The target is a carrier domain-containing protein from Kitasatospora phosalacinea.

Target sequence: MPTTTPHEARTRLLAWVEANANAPADSTSPLVGTHAVLDSLALISLTLLIEELRGRAIDPEDYADLDRFSSVDNILRHYFTTDEQSDGAPGARA

Starting binder sequence: SEEERERRERIKKRIKQWLDVLEKYIEKLKEMIKNSKGKKKKELEEKLQINMDLRKDLYKVLEELN

This is the structural model for those sequences.
Amino acid sequence: MPTTTPHEARTRLLAWVEANANAPADSTSPLVGTHAVLDSLALISLTLLIEELRGRAIDPEDYADLDRFSSVDNILRHYFTTDEQSDGAPGARA
Amino acid sequence: SEEERERRERIKKRIKQWLDVLEKYIEKLKEMIKNSKGKKKKELEEKLQINMDLRKDLYKVLEELN
């Protein structure tokens, strides 16, 4: 079960979204809803990429909350945040 | 090709899983709307519309993949 770092996941998810969006996109661009930059097939394909990067399936309950998939930032927040990995390394500058 | 067929089947399976959850969530939203007023009701109605539009699109994609 390969585990992708949050930094690598962000890079790959954003690259994928930029390549598959119908408009220029960034990590805050809407992925669902009226203004979504992805069509529905692309959105479904993105969930397959999320699972690939996670190394495990998305819990079915998560599909009831589209906010989880509403942007690359939200995907990262819900699926690729770990407590043991501190992005705030400034506290460890010693 | 076999790889293309396998990806198509994975996508179809994902669509079916998503639709199952969406149907339940759409019904939940409808019930919440019945008991809501004002700004909260408007927010729920917008959320309902987004989920219903997604449901429609997922059925369309599923049909195209068959």

All structures and binding outcomes described here were predicted by computation, and none was checked by experiment.

## Design 1: Asp57Tyr

With Asp57Tyr, predicted affinity fell sharply. Asp57, on the binder's second helix, had rested against the target's Ser40 and formed a hydrogen bond with it. A short carboxylate is a natural partner for a serine hydroxyl, and a bulky ring may not have fitted, although the new complex could not be modelled reliably.

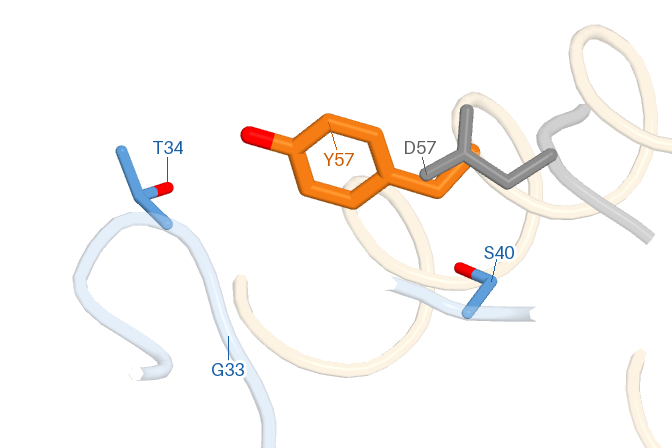
Asp57Tyr near the target's Gly33, Thr34 and Ser40, with the old side chain gray, the new one orange and target residues blue. Dashes in these pictures mark polar contacts in a single prediction; the text goes by what most predictions agree on, which may be fewer bonds.

## Design 2: Ile15Tyr + Val21Gln

Ile15Tyr + Val21Gln made the modelled interaction much weaker. On the binder's first helix, Ile15 had lain against the target's Ile44, and Val21 against its Pro60, Tyr63 and Ala64. Larger, more polar side chains may have suited these nonpolar contacts poorly, but no trustworthy binding geometry emerged, and neither replacement could be singled out.

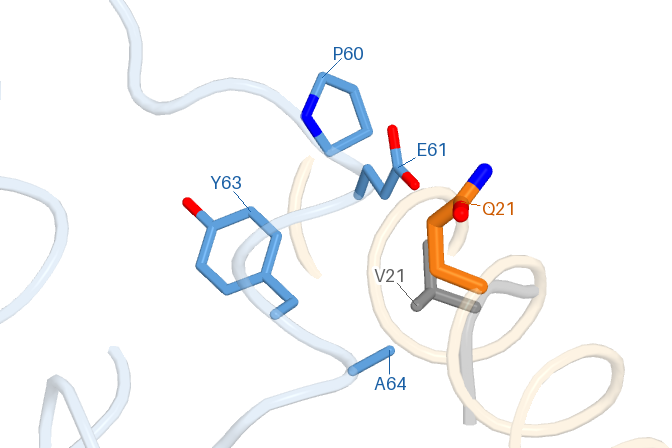
Val21Gln beside the target's Pro60, Tyr63 and Ala64.

## Design 3: Ile11Leu + Leu58Ile

Ile11Leu + Leu58Ile was computed to be unfavorable. Binder residue 11, on the first helix, moved its contact from the target's Leu41 to Leu48, while residue 58, on the second, stayed against the target's Ile44. Leucine and isoleucine differ only in branching, so shape probably mattered at one or both sites.

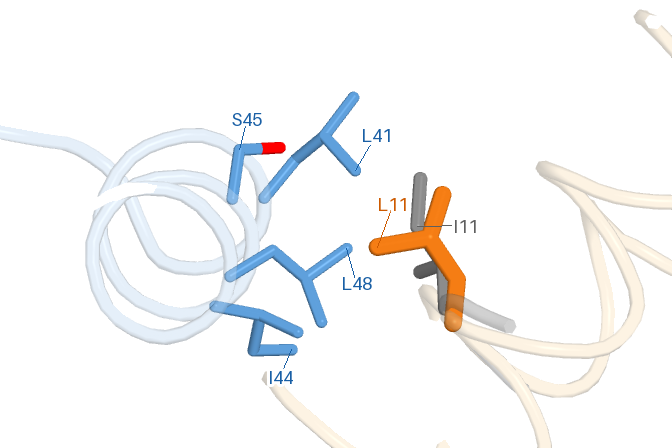
Ile11Leu among the target's Leu41, Ile44 and Leu48.

## Design 4: Gln17Glu + Val61Ile

The modelled interaction got stronger with Gln17Glu + Val61Ile. On the binder's second helix, Val61 had met only the target's Leu41, whereas the longer Ile61 reached Ser40 too. On the first helix, Gln17 had lacked a steady partner, and Glu17 just grazed the target's Tyr63. Fuller packing was a plausible cause, though the replacements were not tested apart. This design became the parent sequence.

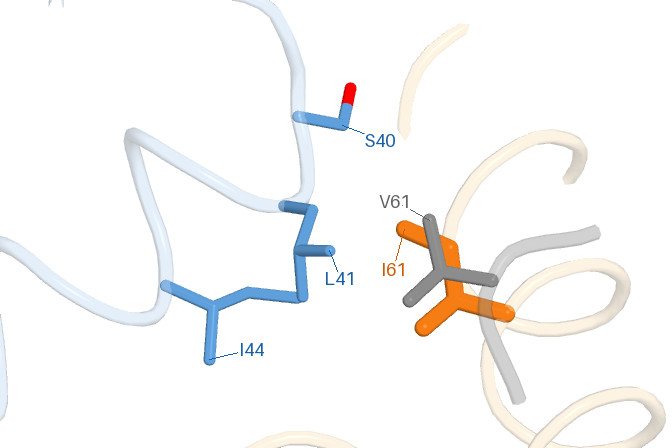
Val61Ile next to the target's Ser40, Leu41 and Ile44.

## Design 5: Leu54Phe

Leu54Phe raised predicted affinity. On the binder's second helix, Leu54 had touched only the target's Leu66, while Phe54 spanned Ser40, Leu43 and Leu66. The broad ring appeared to cover a largely hydrophobic patch more completely, outweighing a lost contact between the binder's Val21 and the target's Pro60. Phe54 joined the parent sequence.

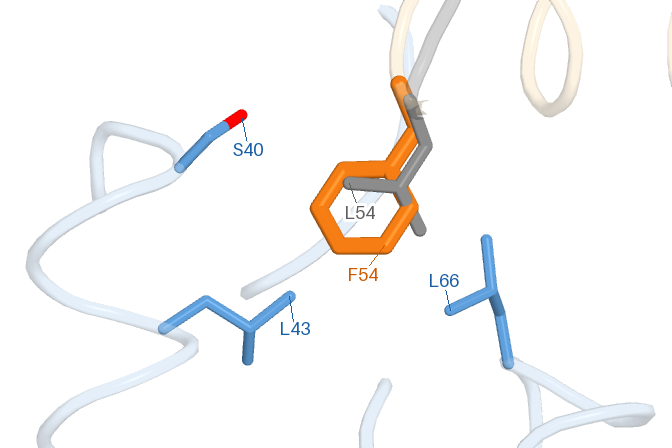
Leu54Phe facing the target's Ser40, Leu43 and Leu66.

## Design 6: Arg10Tyr + Tyr25His

Predicted affinity fell with Arg10Tyr + Tyr25His, both on the binder's first helix. His25 kept the tyrosine's contact with the target's Ala64 and added a hydrogen bond to its backbone. However, Tyr10 lacked the arginine's faint contact with the target's Leu48, and the binder's Arg14 came away from the target's Ile44. Those losses may have outweighed the new bond.

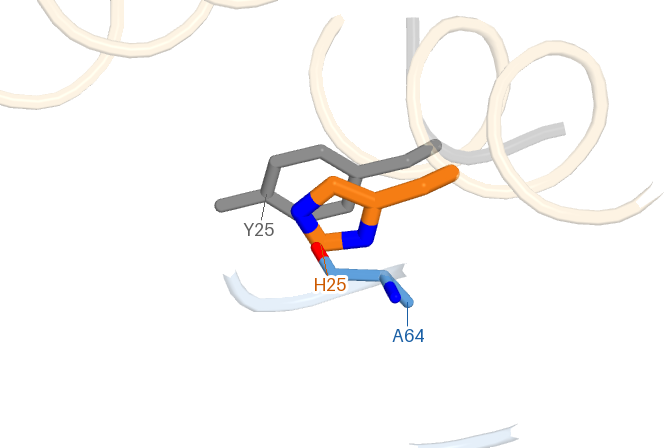
Tyr25His beside the target's Ala64.

## Design 7: Arg14Thr

Arg14Thr left predicted affinity essentially unchanged. Arg14, on the binder's first helix, had lain against the target's Ile44 and Tyr63, hydrogen-bonded to Thr47 and Tyr63, and formed a salt bridge with Glu51. Thr14 kept only the Ile44 contact, but the binder's Arg10 took over the salt bridge, which may have compensated. The parent sequence kept Arg14.

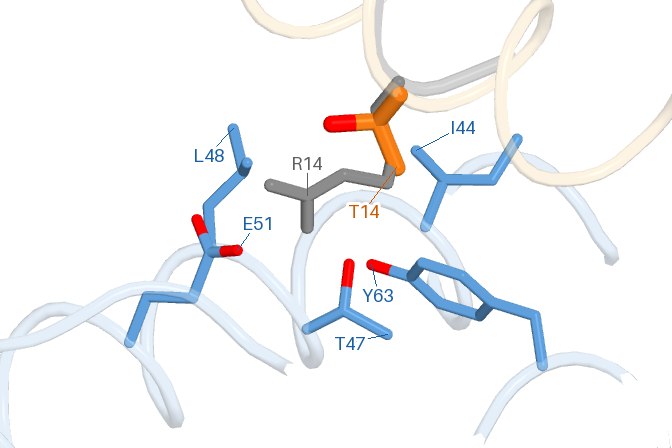
Arg14Thr with the target's Ile44, Thr47, Glu51 and Tyr63.

## Design 8: Arg14Tyr

Arg14Tyr was computed to be highly unfavorable. Tyr14 preserved the arginine's packing and hydrogen bonds and also reached the target's Leu48. Elsewhere, new contacts formed with the target's Pro60 and Asp65. The salt bridge to the target's Glu51 disappeared, this time without a substitute. That may have contributed, but the contacts did not readily explain so large a drop.

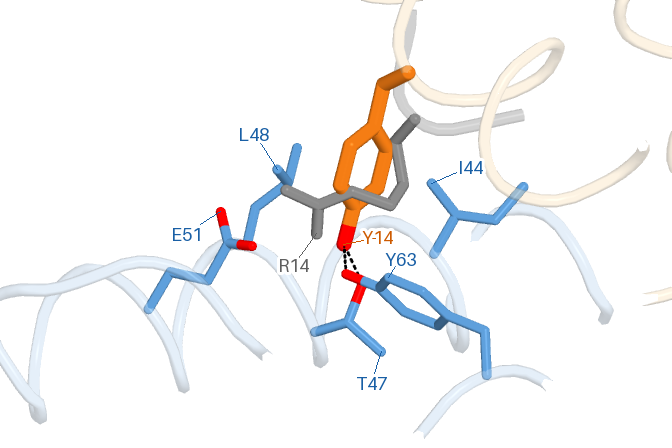
Arg14Tyr amid the target's Ile44, Thr47, Leu48, Glu51 and Tyr63.

## Design 9: Arg7Lys + Asp57Glu

Arg7Lys + Asp57Glu weakened the modelled interaction. On the binder's first helix, Arg7 had brushed the target's Ser45 and Leu48, while Lys7 found no lasting partner. Glu57 kept the aspartate's charge but lost the hydrogen bond to the target's Ser40, perhaps because its extra methylene misplaced the carboxylate. Either replacement could have contributed.

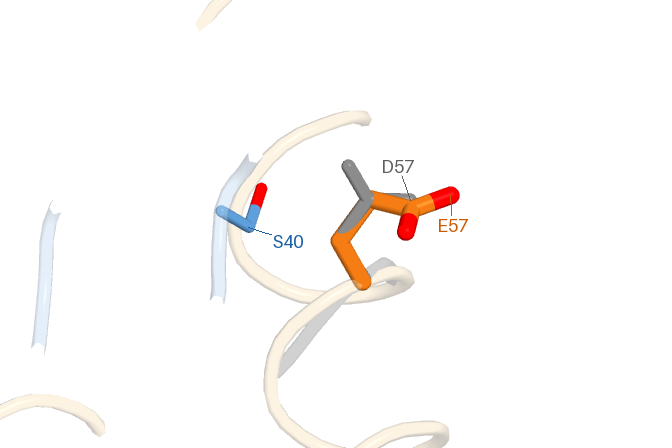
Asp57Glu near the target's Ser40.

## Design 10: Asp57Gly

A steep fall in predicted affinity followed Asp57Gly. Without a side chain, binder residue 57 lost its hydrogen bond to the target's Ser40 and hardly touched it. Glycine also tends to destabilize helices. Since tyrosine had fared badly too, this site seemed to need a compact polar group.

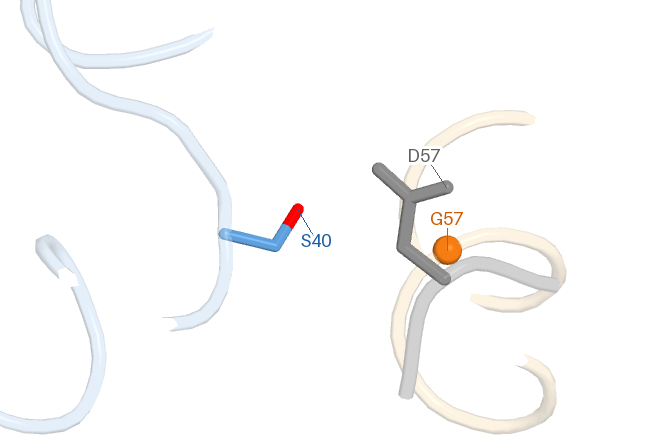
Asp57Gly opposite the target's Ser40.

## Design 11: Arg7Lys + Phe54Leu

The pair Arg7Lys + Phe54Leu lowered predicted affinity. Leu54 retained the target's Leu66 but gave up Ser40 and Leu43, and Lys7 again made no steady contact. The binder's Trp18 also lost a hydrogen bond to the backbone of the target's Tyr63. Since design 5 had isolated the benefit of Phe54, removing the ring probably explained at least part of the decline.

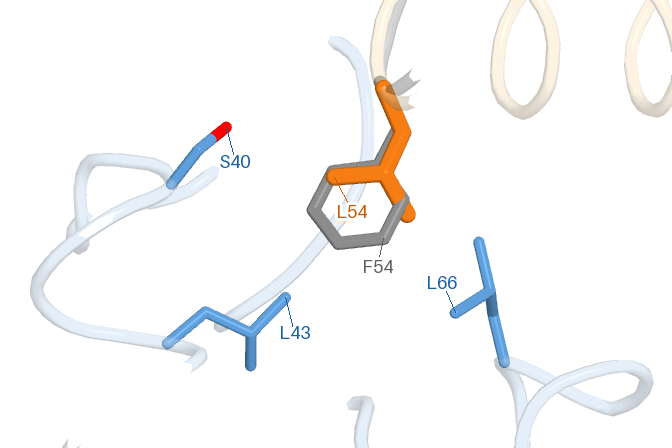
Phe54Leu alongside the target's Ser40, Leu43 and Leu66.

## Design 12: Trp18Ser

The modelled interaction got weaker with Trp18Ser. From the binder's first helix, Trp18 had covered the target's Leu43, Ile44, Thr47, Tyr63, Leu66 and Phe69 and hydrogen-bonded to the Tyr63 backbone. Ser18 only skimmed Ile44 and Tyr63, probably leaving this mostly hydrophobic surface poorly filled.

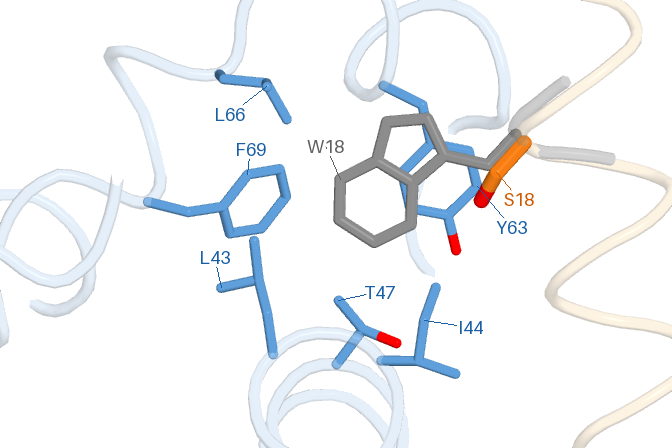
Trp18Ser with the target's Leu43, Ile44, Thr47, Tyr63, Leu66 and Phe69.

## Design 13: Arg14Ser + Asp57Asn

Arg14Ser + Asp57Asn proved unfavorable in the computation. Ser14 lost the arginine's hydrogen bonds and its salt bridge to the target's Glu51, keeping only marginal contact with Ile44, Thr47 and Tyr63. Asn57 still hydrogen-bonded to the target's Ser40 but no longer sat snugly against it. Both sites lost contact, so the cost could not be assigned to either.

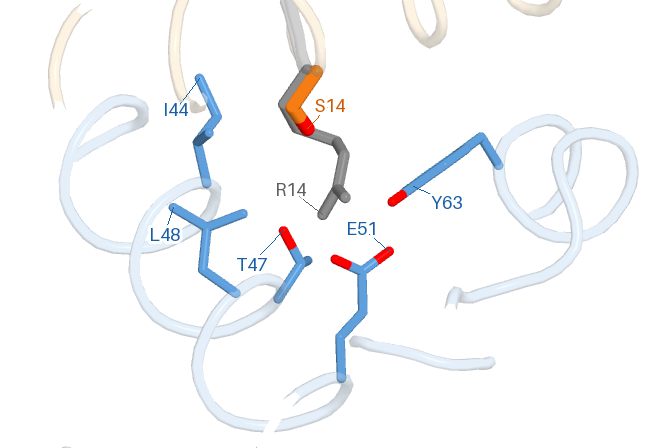
Arg14Ser near the target's Ile44, Thr47, Glu51 and Tyr63.

## Design 14: Trp18Met + Asn51Tyr

Predicted affinity rose with Trp18Met + Asn51Tyr. Met18 lost the tryptophan's hydrogen bond and covered less surface, but remained against the target's Ile44, Thr47 and Tyr63. On the binder's second helix, Asn51 had scarcely reached the target's Leu66, whereas Tyr51 lay against Ala64 and Leu66 and hydrogen-bonded to their backbones. The smaller methionine may have made room for the tyrosine, although their contributions were not separated. Both entered the parent sequence.

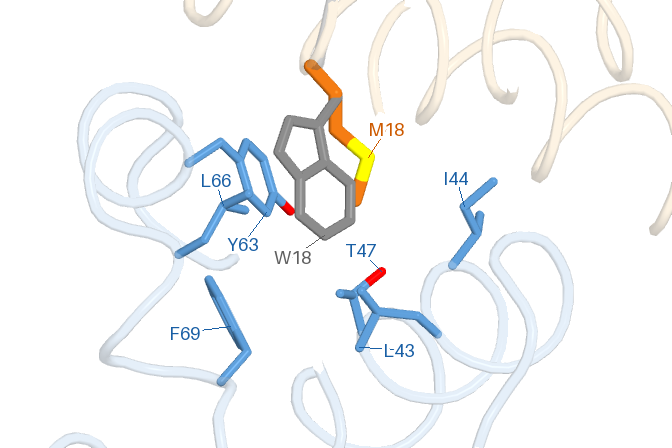
Trp18Met with the target's Ile44, Thr47, Tyr63 and Leu66.

## Design 15: Arg14Lys + Ile15Ser

With Arg14Lys + Ile15Ser, the modelled interaction held steady. Lys14 lost the hydrogen bond to the target's Thr47 but kept the arginine's other contacts, including the Glu51 salt bridge, and added Leu48. Ser15 largely withdrew from the target's Ile44, while the binder's Glu17 settled against the target's Pro60 and Tyr63. Gains and losses may have cancelled, and the parent sequence stayed as it was.

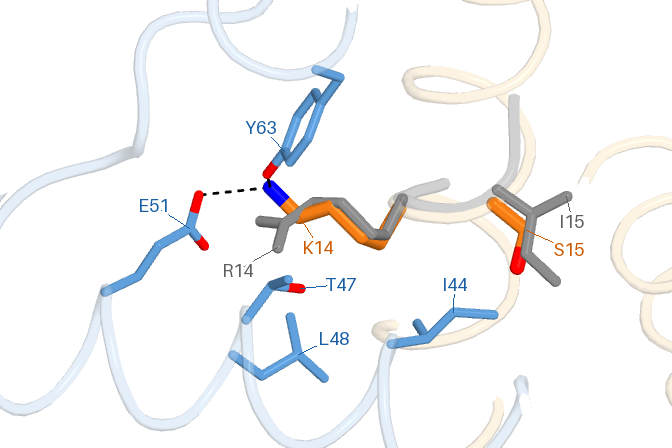
Arg14Lys + Ile15Ser near the target's Ile44, Leu48, Glu51 and Tyr63.

## Design 16: Leu22Thr + Asp57His

Leu22Thr + Asp57His weakened the modelled interaction greatly. Leu22, on the binder's first helix, had only grazed the target's Tyr63, while Asp57 had supplied the hydrogen bond to the target's Ser40. The new complex was too uncertain to interpret. Earlier results at position 57 made histidine a likely cause, without excluding Thr22.

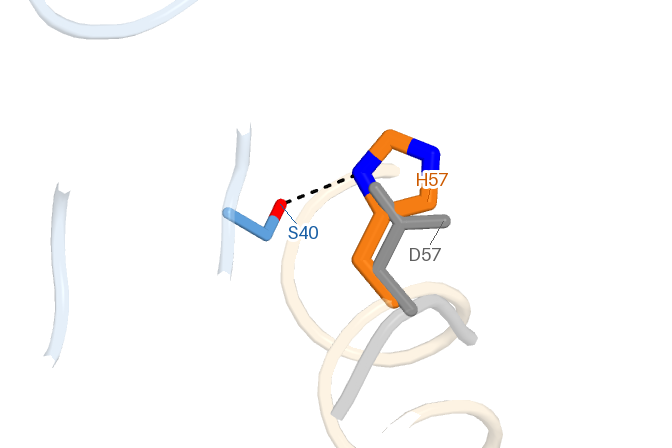
Asp57His close to the target's Ser40.

## Design 17: Ile11Ala + Tyr25Ile

For Ile11Ala + Tyr25Ile, predicted affinity dropped a long way. The binder's Ile11 had rested on the target's Leu41, and its Tyr25 on the target's Ala64. Alanine may have been too short to reach, and the branched isoleucine may have fitted poorly, but no dependable binding arrangement was available to check either idea.

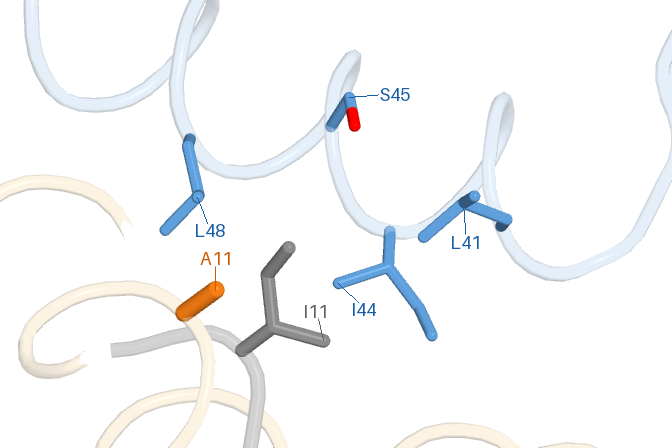
Ile11Ala near the target's Leu41, Ile44 and Leu48.

## Design 18: Glu2Thr + Val21Ala + Tyr25Ser

Glu2Thr + Val21Ala + Tyr25Ser, all on the binder's first helix, was computed to be favorable. Residue 2 had no steady target contact before or after. Ala21 stayed against the target's Tyr63 and Ala64, and Ser25 kept the Ala64 contact while adding a hydrogen bond to its backbone. The binder's Ile11, Glu17 and Leu22 gained contact with the target's Ile44, Pro60 and Leu66, respectively, although the binder's Tyr51 let go of Ala64. Smaller side chains may have let the helix settle closer, but no replacement was isolated. All three passed into the parent sequence.

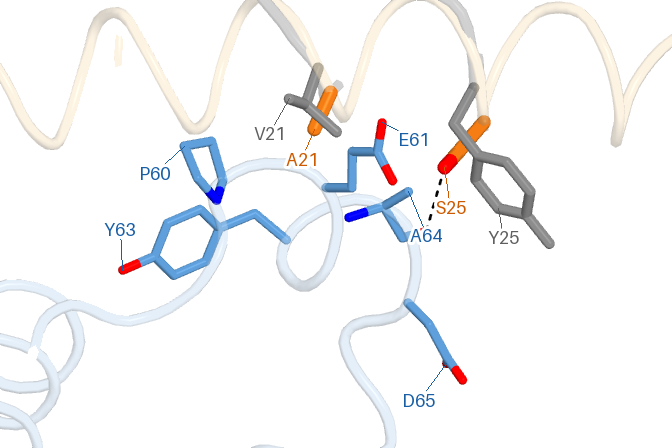
Val21Ala + Tyr25Ser beside the target's Pro60, Tyr63 and Ala64.

## Design 19: Ser25Lys + Ile61Leu

Ser25Lys + Ile61Leu reduced predicted affinity. Lys25 still touched the target's Ala64 but lost the bond to its backbone, which the binder's Tyr51 picked up. Leu61, like isoleucine, met the target's Ser40 and Leu41, and the binder's Glu17 left the target's Pro60. A looser fit of the first helix was possible, as was a cost from the altered branching at position 61.

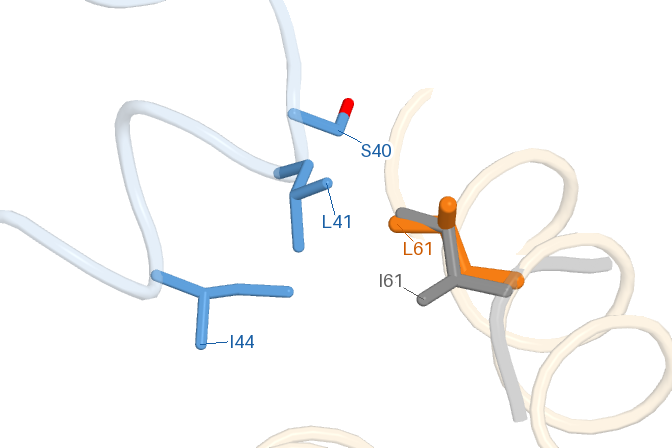
Ile61Leu against the target's Ser40, Leu41 and Ile44.

## What the predictions favor

Design 18 was the best overall, with a confidently modelled interface and much higher predicted affinity than the starting binder. It carried Glu2Thr + Gln17Glu + Trp18Met + Val21Ala + Tyr25Ser + Asn51Tyr + Leu54Phe + Val61Ile.

Final binder sequence: STEERERRERIKKRIKEMLDALEKSIEKLKEMIKNSKGKKKKELEEKLQIYMDFRKDLYKILEELN

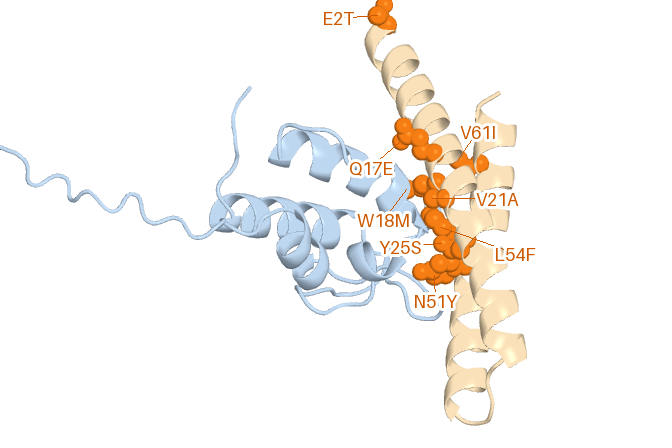
The final complex, with the target pale blue, the binder pale orange and side chains that differ from the start as orange spheres.

The predictions favored hydrophobic coverage of the target's Leu41, Leu43, Ile44, Tyr63 and Leu66. The binder supplied it with aliphatic side chains at positions 11, 15, 22, 58 and 61, methionine at 18 and phenylalanine at 54, the one gain traced to a single replacement. Near the target's Ala64 and Leu66, small residues at binder positions 21 and 25 and tyrosine at 51 were favored, though only tested in combinations, with Ser25 and Tyr51 bonding to the target backbone.

Among polar contacts, the predictions most clearly favored the binder's Asp57 opposite the target's Ser40, since every design that replaced it fared worse. They also appeared to favor a positive charge near the target's Glu51, supplied by arginine or lysine at binder position 14 or by the binder's Arg10. At the edges of the final interface, the binder's Arg7 hydrogen-bonded to the target's Ser45, and its Lys47 paired with the target's Asp67.

The clearest replacements to avoid, by prediction, were tyrosine or glycine at binder position 57, tyrosine at 14 and serine at 18. Swaps between isoleucine and leucine also called for caution, as both designs containing them lost predicted affinity.